Mutating a nanobody against bacterial ribonuclease P protein

The nanobody covered a surface of the bacterial ribonuclease P protein component made of a helix, neighboring strands and loops, where hydrophobic side chains lay among many arginines. All structures and binding effects described here were predicted by computation, and none was measured.

Target sequence: MSPAAGKPPVPGSRHTLPKSERIRRRSEFSALFESGRRIHTGSLTVILGRNPSGTRRLGLVVGRRVAKTAVRRNRMKRLLREFFRLNKHRLPASQDILIVARKDFSSMKCQDLCGELEKALAGRMKA

Starting nanobody: QVQLVESGGGVVQPGRSLRLSCAASGSIFNIDLMGWYRQAPGKQRELVASIIIELNLPNYADSVKGRFTISRDNSKNTMYLQMNSLKPEDTAVYYCYAPGGGFDPFRESPGPLYWGQGTQVTVSS

Here is the predicted structure of the unmutated complex.
Amino acid sequence: MSPAAGKPPVPGSRHTLPKSERIRRRSEFSALFESGRRIHTGSLTVILGRNPSGTRRLGLVVGRRVAKTAVRRNRMKRLLREFFRLNKHRLPASQDILIVARKDFSSMKCQDLCGELEKALAGRMKA
Amino acid sequence: QVQLVESGGGVVQPGRSLRLSCAASGSIFNIDLMGWYRQAPGKQRELVASIIIELNLPNYADSVKGRFTISRDNSKNTMYLQMNSLKPEDTAVYYCYAPGGGFDPFRESPGPLYWGQGTQVTVSS
């Protein structure tokens, strides 16, 4: 991917995903938790499933038990959304990826979190 | 390893209630959902209810919605199914379950489930 030319990112807009890239329905979360393939890491659980829409979609579960302040939870969500935004083209089409935070990784360096996710998704992402 | 132990089954008349319990023990740190399946004689095992633990988000089969309530005791790692207005068609063995898993890039199906041994619920007139 060449560096983006031109405009600086709009604040806030880089931290939200379009509707088509989000797992948002209760039934979709339930289906993934019921029958998705789980990959556990030190910081998180990745749950994988397929969808009928042809897109790659992200769902996030970052609860108060893992990070007590909204600032920390939002930081963790932001890190995970950025990973997805930069890497979604490397995932199979129609892939749902649900990420459940297992500990507070709000202070983790981006490269370390990305490395953890790369290892978890080994064999399921293109180089 | 996760162990799931059900209790609370029995024989009741139609219209009555039962409360099932499922206690989880062992390496429960990996458990993010718990729920109930049931299997009546001659039928396939079917989902009854589940709860996503971190979200406290229940899901119910249409056949039990409004009559059954799933809940969890945060202090005991125990899940409950309150079954009200029981009908003869609710007669089944009820199984507590939790999805397990691990990384397996070659599997095309869901990861393994942990199951309890089952508790019989019989609703008879």
């Amino acid at each position: 991917m060449s560096p983006a030319a031109g405009k600086p990112p709009v604040p806030g807009s880089r931290h939200t995903l379009p509707k088509s890239e989000r797992i948002r329905r209760r039934s979709e979360f339930s289906a993934l938790f019921e029958s998705g393939r789980r990959i556990h890491t030190g910081s998180l659980t990745v749950i994988l499933g397929r969808n009928p829409s042809g897109t790659r979609r992200l769902g996030l579960v970052v609860g108060r038990r893992v990070a007590k302040t909204a600032v920390r939870r939002n930081r963790m969500k932001r890190l995970l959304r950025e990973f997805f935004r930069l890497n979604k083209h490397r995932l199979p089409a129609s892939q749902d990826i649900l990420i459940v935070a297992r500990k507070d990784f709000s202070s983790m360096k981006c490269q370390d979190l990305c490395g953890e996710l790369e290892k978890a998704l080994a064999g399921r992402m293109k180089a | 390893q996760v162990q799931l132990v059900e209790s609370g089954g029995g024989v009741v008349q139609p219209g009555r209630s039962l409360r099932l319990s499922c206690a989880a023990s062992g390496s429960i740190f990996n458990i993010d959902l718990m729920g109930w399946y049931r299997q009546a004689p001659g039928k396939q095992r079917e989902l009854v209810a589940s709860i996503i633990i971190e979200l406290n988000l229940p899901n119910y089969a249409d056949s039990v919605k409004g009559r059954f309530t799933i809940s969890r005791d945060n202090s005991k790692n125990t899940m409950y199914l309150q079954m009200n207005s029981l009908k003869p068609e609710d007669t089944a063995v009820y199984y507590c379950y939790a999805p397990g898993g691990g990384f397996d890039p070659f599997r095309e199906s869901p990861g393994p489930l942990y199951w309890g041994q089952g508790t019989q619920v019989t609703v008879s007139s």

Residues are numbered sequentially along each chain, without an antibody numbering scheme, and belong to the nanobody unless marked as the target's. Each candidate was made from and compared with the working design, the best so far.

1. L57W changed a CDR2 leucine that lay against target R26. The predicted effect was positive, and this became the working design. Tryptophan kept that contact and reached target F29, while several other contacts rearranged. Its broad ring probably covered more of the helix.

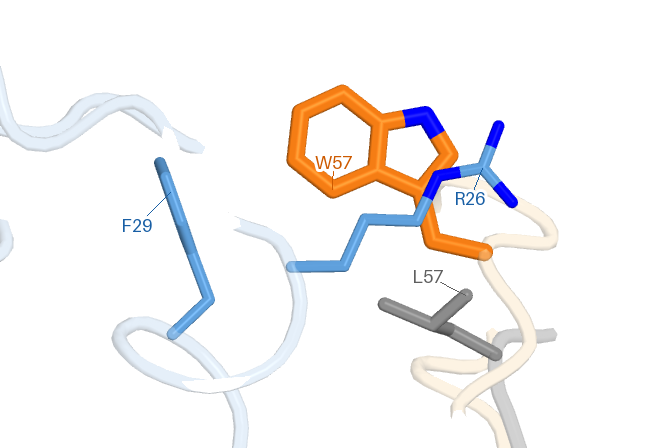
L57W beside target R26 and F29, with the old side chain gray, the new one orange and target residues blue. Throughout, dashed lines are the polar contacts of just the one model drawn; the discussion ignores those that don't recur across predictions.

2. L55G removed a CDR2 side chain touching target V61, and F106I replaced a CDR3 ring that grazed target I39 and A120. The candidate was inferior by the score. Neither new residue held a steady contact, so lost hydrophobic packing at either site may have been responsible.

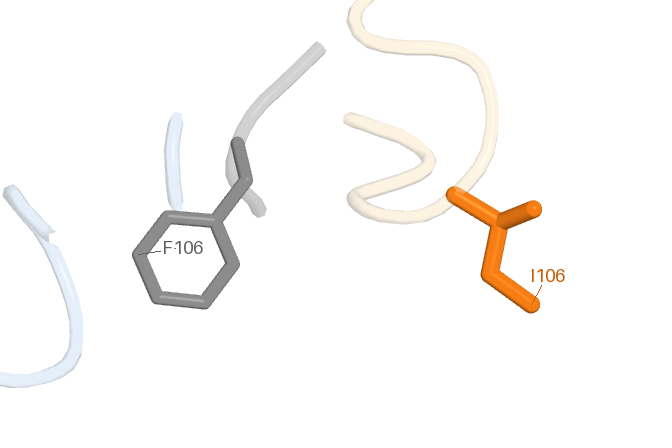
F106I, with the old binder laid onto the new pose and no target residue near enough to draw.

3. L33V shortened a CDR1 leucine resting on target S30 and F33. The model made this candidate far less likely to bind. Valine touched only target F33, and E54 lost a hydrogen bond to the backbone of target R64. The position apparently needed leucine's reach.

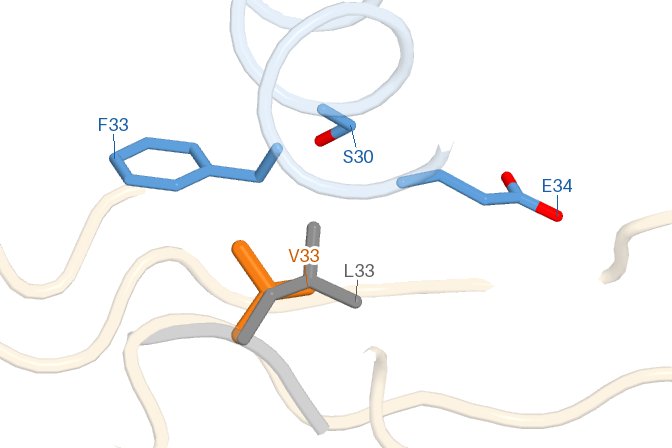
L33V with target S30, F33 and E34.

4. G102P and D104R altered CDR3, where the glycine backbone hydrogen-bonded to target H40 and the aspartate had no steady partner. The result was expected to be a stronger binder, and both mutations were kept. Each new residue only brushed target H40, so contacts did not explain the gain, though proline may have stiffened the loop.

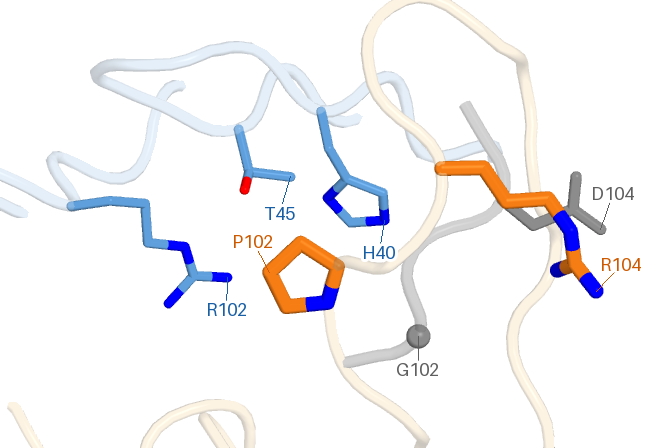
G102P and D104R near target H40, T45 and R102, with the old binder laid onto the new pose.

5. F103T replaced a CDR3 ring in marginal contact with target H40. The predicted effect was neutral, and the working design stood. Threonine made no steady contact, suggesting that the ring had contributed little.

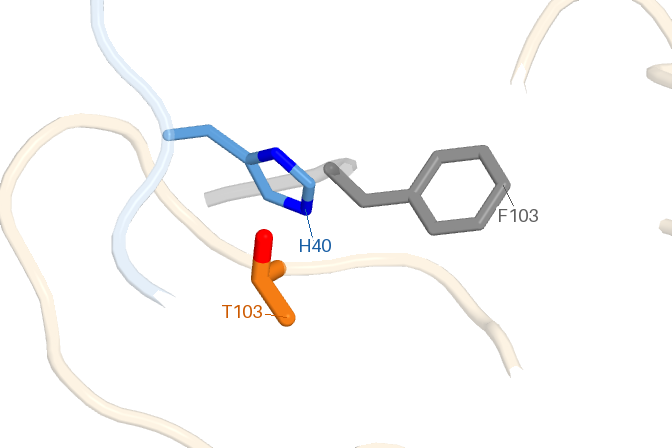
F103T near target H40.

6. Y97W exchanged a CDR3 tyrosine that both touched and hydrogen-bonded to target E34. By the score the candidate was level, and it was not adopted. Tryptophan kept the packing without the hydrogen bond, which therefore seemed dispensable.

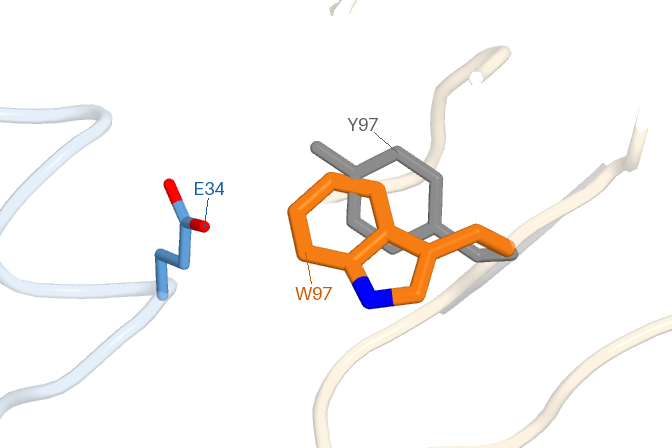
Y97W beside target E34.

7. L33N made the leucine against target S30 and F33 polar, while S109H changed a CDR3 serine whose backbone bonded to that of target R38. A weaker binder was expected. Histidine preserved the backbone bond, but asparagine touched only target F33. Losing leucine was the likelier cause, given candidate 3.

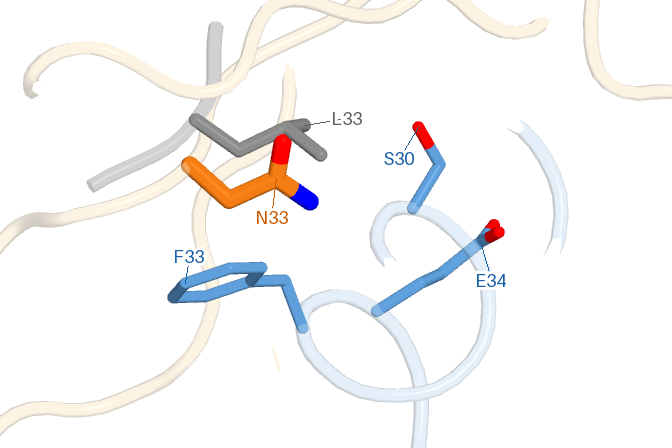
L33N with target S30, F33 and E34.

8. P99L replaced a CDR3 proline lying against target F33 and E34, and R104N an arginine at the edge of target H40. The pair was about as likely to bind, by the model, and was set aside. Leucine touched target F33 and R38, asparagine stayed peripheral, and D32 gained a salt bridge to target R38. Gains may have offset losses, such as F106's contact with target A120.

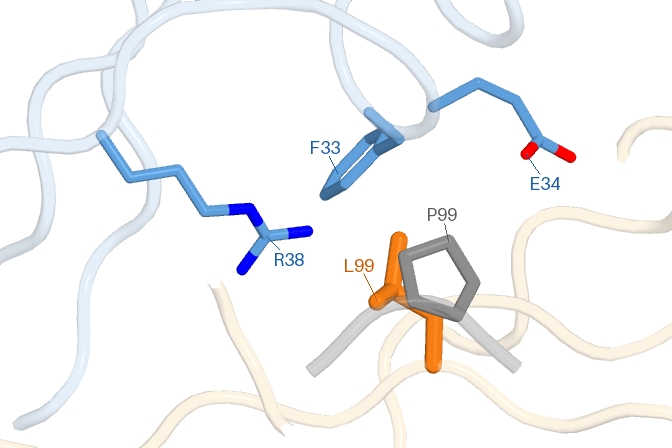
P99L with target F33, E34 and R38.

9. P99A changed only that proline against target F33 and E34. This candidate was superior by the score and became the working design. Alanine just skimmed target F33, E34 and R38. The D32 salt bridge appeared again, but it had brought no net gain in candidate 8. Perhaps a compact replacement for proline let the loop settle better.

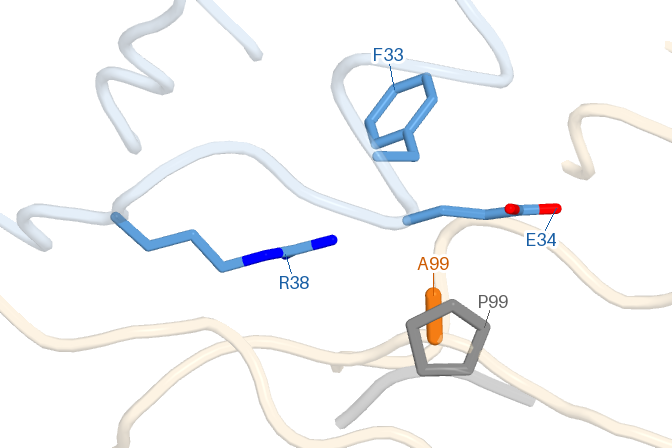
P99A with target F33, E34 and R38.

10. E54R and L55Q changed adjacent CDR2 residues. Both touched target V61, and the glutamate also met target G63 and hydrogen-bonded to the backbone of target R64 and R65. The predicted effect was strongly negative. Contact with target V61 survived, but the hydrogen bonds vanished and R54 sat near target R65 and R102. Charge repulsion was a likely cause, although glutamine may have contributed.

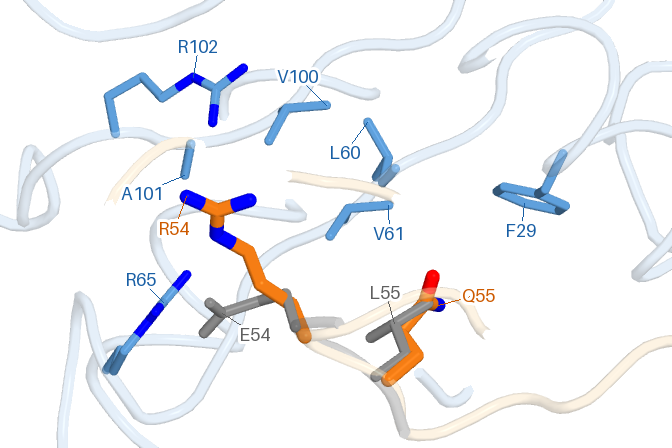
E54R and L55Q among target F29, V61, R65 and R102.

11. A99V, G101P and L113R came together in CDR3. The alanine had skimmed target F33, E34 and R38, the glycine had no steady contact, and the leucine lay against target E34. By the model this candidate was more likely to bind, and all three were carried forward. V99 and P101 touched the target only lightly, while R113 formed a salt bridge with target E34 and a hydrogen bond to its backbone. That pairing plausibly helped, but no mutation was tested alone.

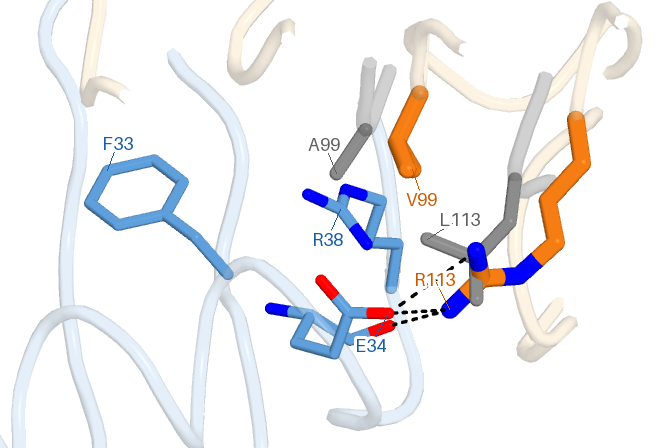
A99V and L113R with target F33, E34 and R38.

12. E54D shortened the glutamate that touched target V61 and G63 and formed a salt bridge with target R65, while L55F enlarged the leucine on target V61. No stronger or weaker binding was expected, so neither was kept. Aspartate retained the salt bridge, and phenylalanine also reached target F29. Preserving an acid beside a hydrophobic residue apparently sufficed.

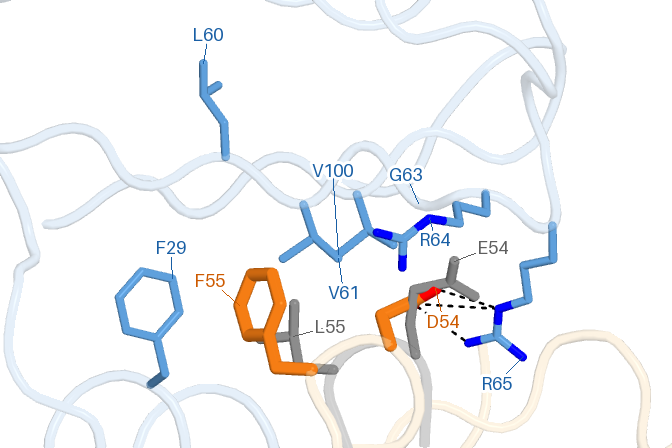
E54D and L55F near target F29, V61, G63 and R65.

13. D32E lengthened a CDR1 aspartate that touched target F33 and formed salt bridges with target R38 and R102. R107K changed a CDR3 arginine grazing target R38 and I39. The candidate tied by the score and was left behind. Both replacements kept the same charges and partners, which probably explained the tie.

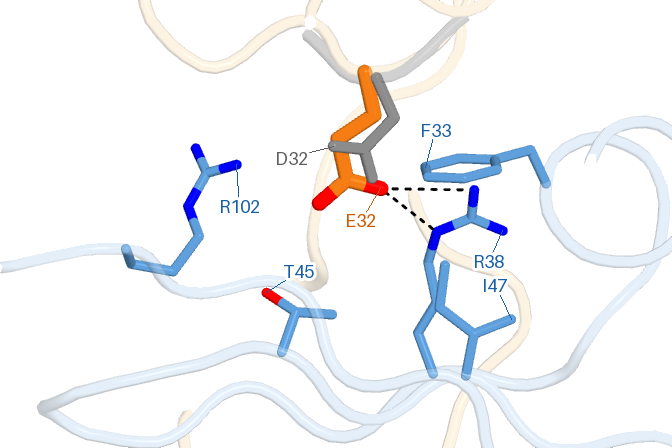
D32E with target F33, R38 and R102.

14. D32N neutralized the same aspartate, the partner of target F33, R38 and R102. The predicted effect was negligible, and aspartate stayed. Asparagine still touched target F33 but lost both salt bridges. Either they mattered little or new contacts compensated, including a bond from the nanobody's F29 backbone to target R65.

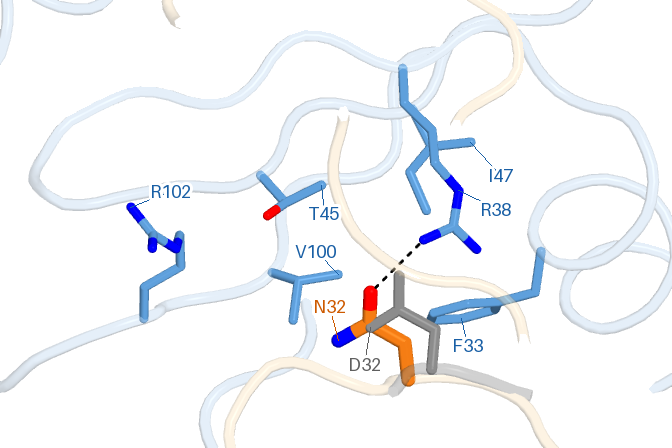
D32N with target F33, R38 and R102.

15. F106L replaced a ring that now rested on target T41, K119 and A120, with its backbone bonded to that of target H40. The model found binding about equally likely, and phenylalanine remained. Leucine lost only the target T41 contact, so an aromatic ring seemed unnecessary.

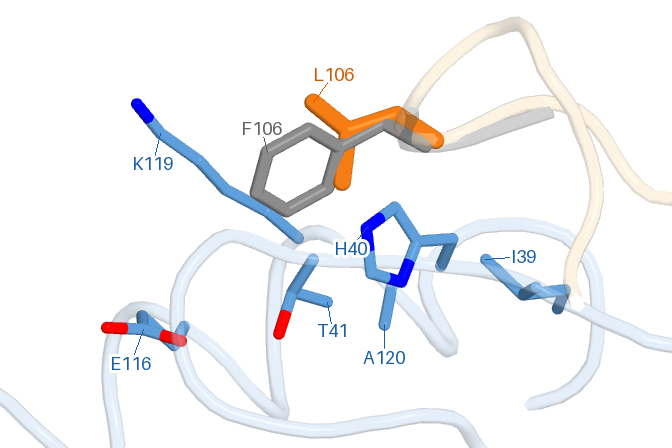
F106L with target H40, T41, K119 and A120.

16. L33G stripped the side chain touching target F33 and E34, Y97L replaced another partner of target E34, and P110A changed a CDR3 proline brushing target G36, R37 and R38. This was expected to be a much weaker binder. Positions 33 and 97 lost steady contact, A110 stayed peripheral, and the pose shifted, breaking F106's backbone bond to target H40. Losing two neighboring supports probably unseated the nanobody.

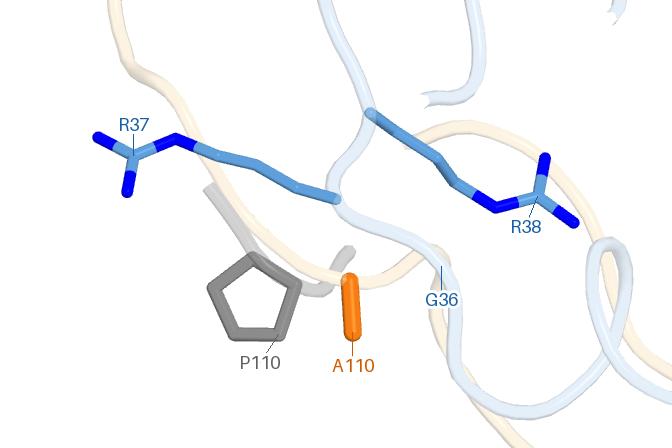
P110A near target G36, R37 and R38.

17. L33S replaced the leucine on target F33 and E34, and P58Y a CDR2 proline grazing target R26. E108T removed a CDR3 glutamate that lay along target R37 and I39 and formed salt bridges with target R37 and R124. The candidate was far inferior by the score. Serine touched only target F33, tyrosine added nothing, and threonine kept only target I39. Losing the leucine, the acid or both could have explained the drop.

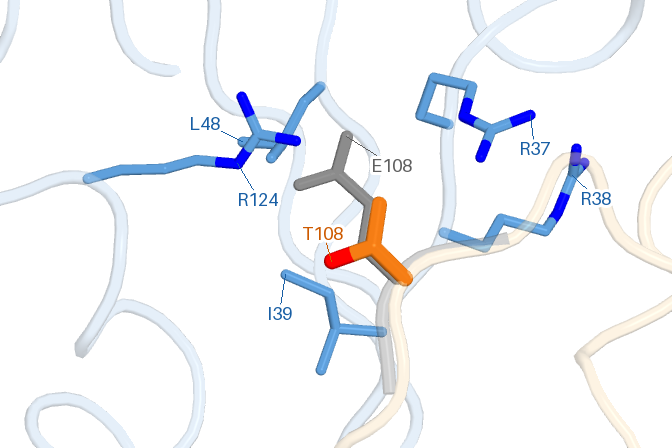
E108T with target R37, I39 and R124.

Candidate 11 was the best overall and was expected to be a much stronger binder than the start, with a confidently predicted interface. It carried L57W, P99V, G101P, G102P, D104R and L113R.

Final nanobody: QVQLVESGGGVVQPGRSLRLSCAASGSIFNIDLMGWYRQAPGKQRELVASIIIELNWPNYADSVKGRFTISRDNSKNTMYLQMNSLKPEDTAVYYCYAVGPPFRPFRESPGPRYWGQGTQVTVSS

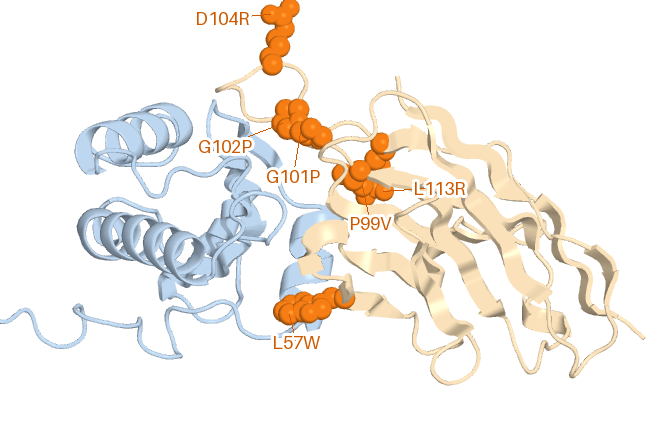
The final complex, with the target pale blue, the nanobody pale orange and side chains that differ from the start as orange spheres.

The predictions favored hydrophobic cover for the target's helix: tryptophan at 57 against target R26 and F29, and leucine at 33 against target F33. Around this they favored complementary charges, with an acid at 54 facing target R65, glutamate at 108 near target R37 and R124, and arginine at 113 facing target E34, though these were tested only in combinations. CDR3 lay along a target strand through backbone bonds at 106 and 109, and the better designs had alanine or valine at 99 and prolines at 101 and 102. Phenylalanine or leucine suited 55 and 106, aromatic side chains suited 97, and position 32 did not need its charge. The changes to avoid, by the model, were shortening L33 or making it polar, placing a positive charge at 54, and trimming the hydrophobic side chains at 55 and 106 together.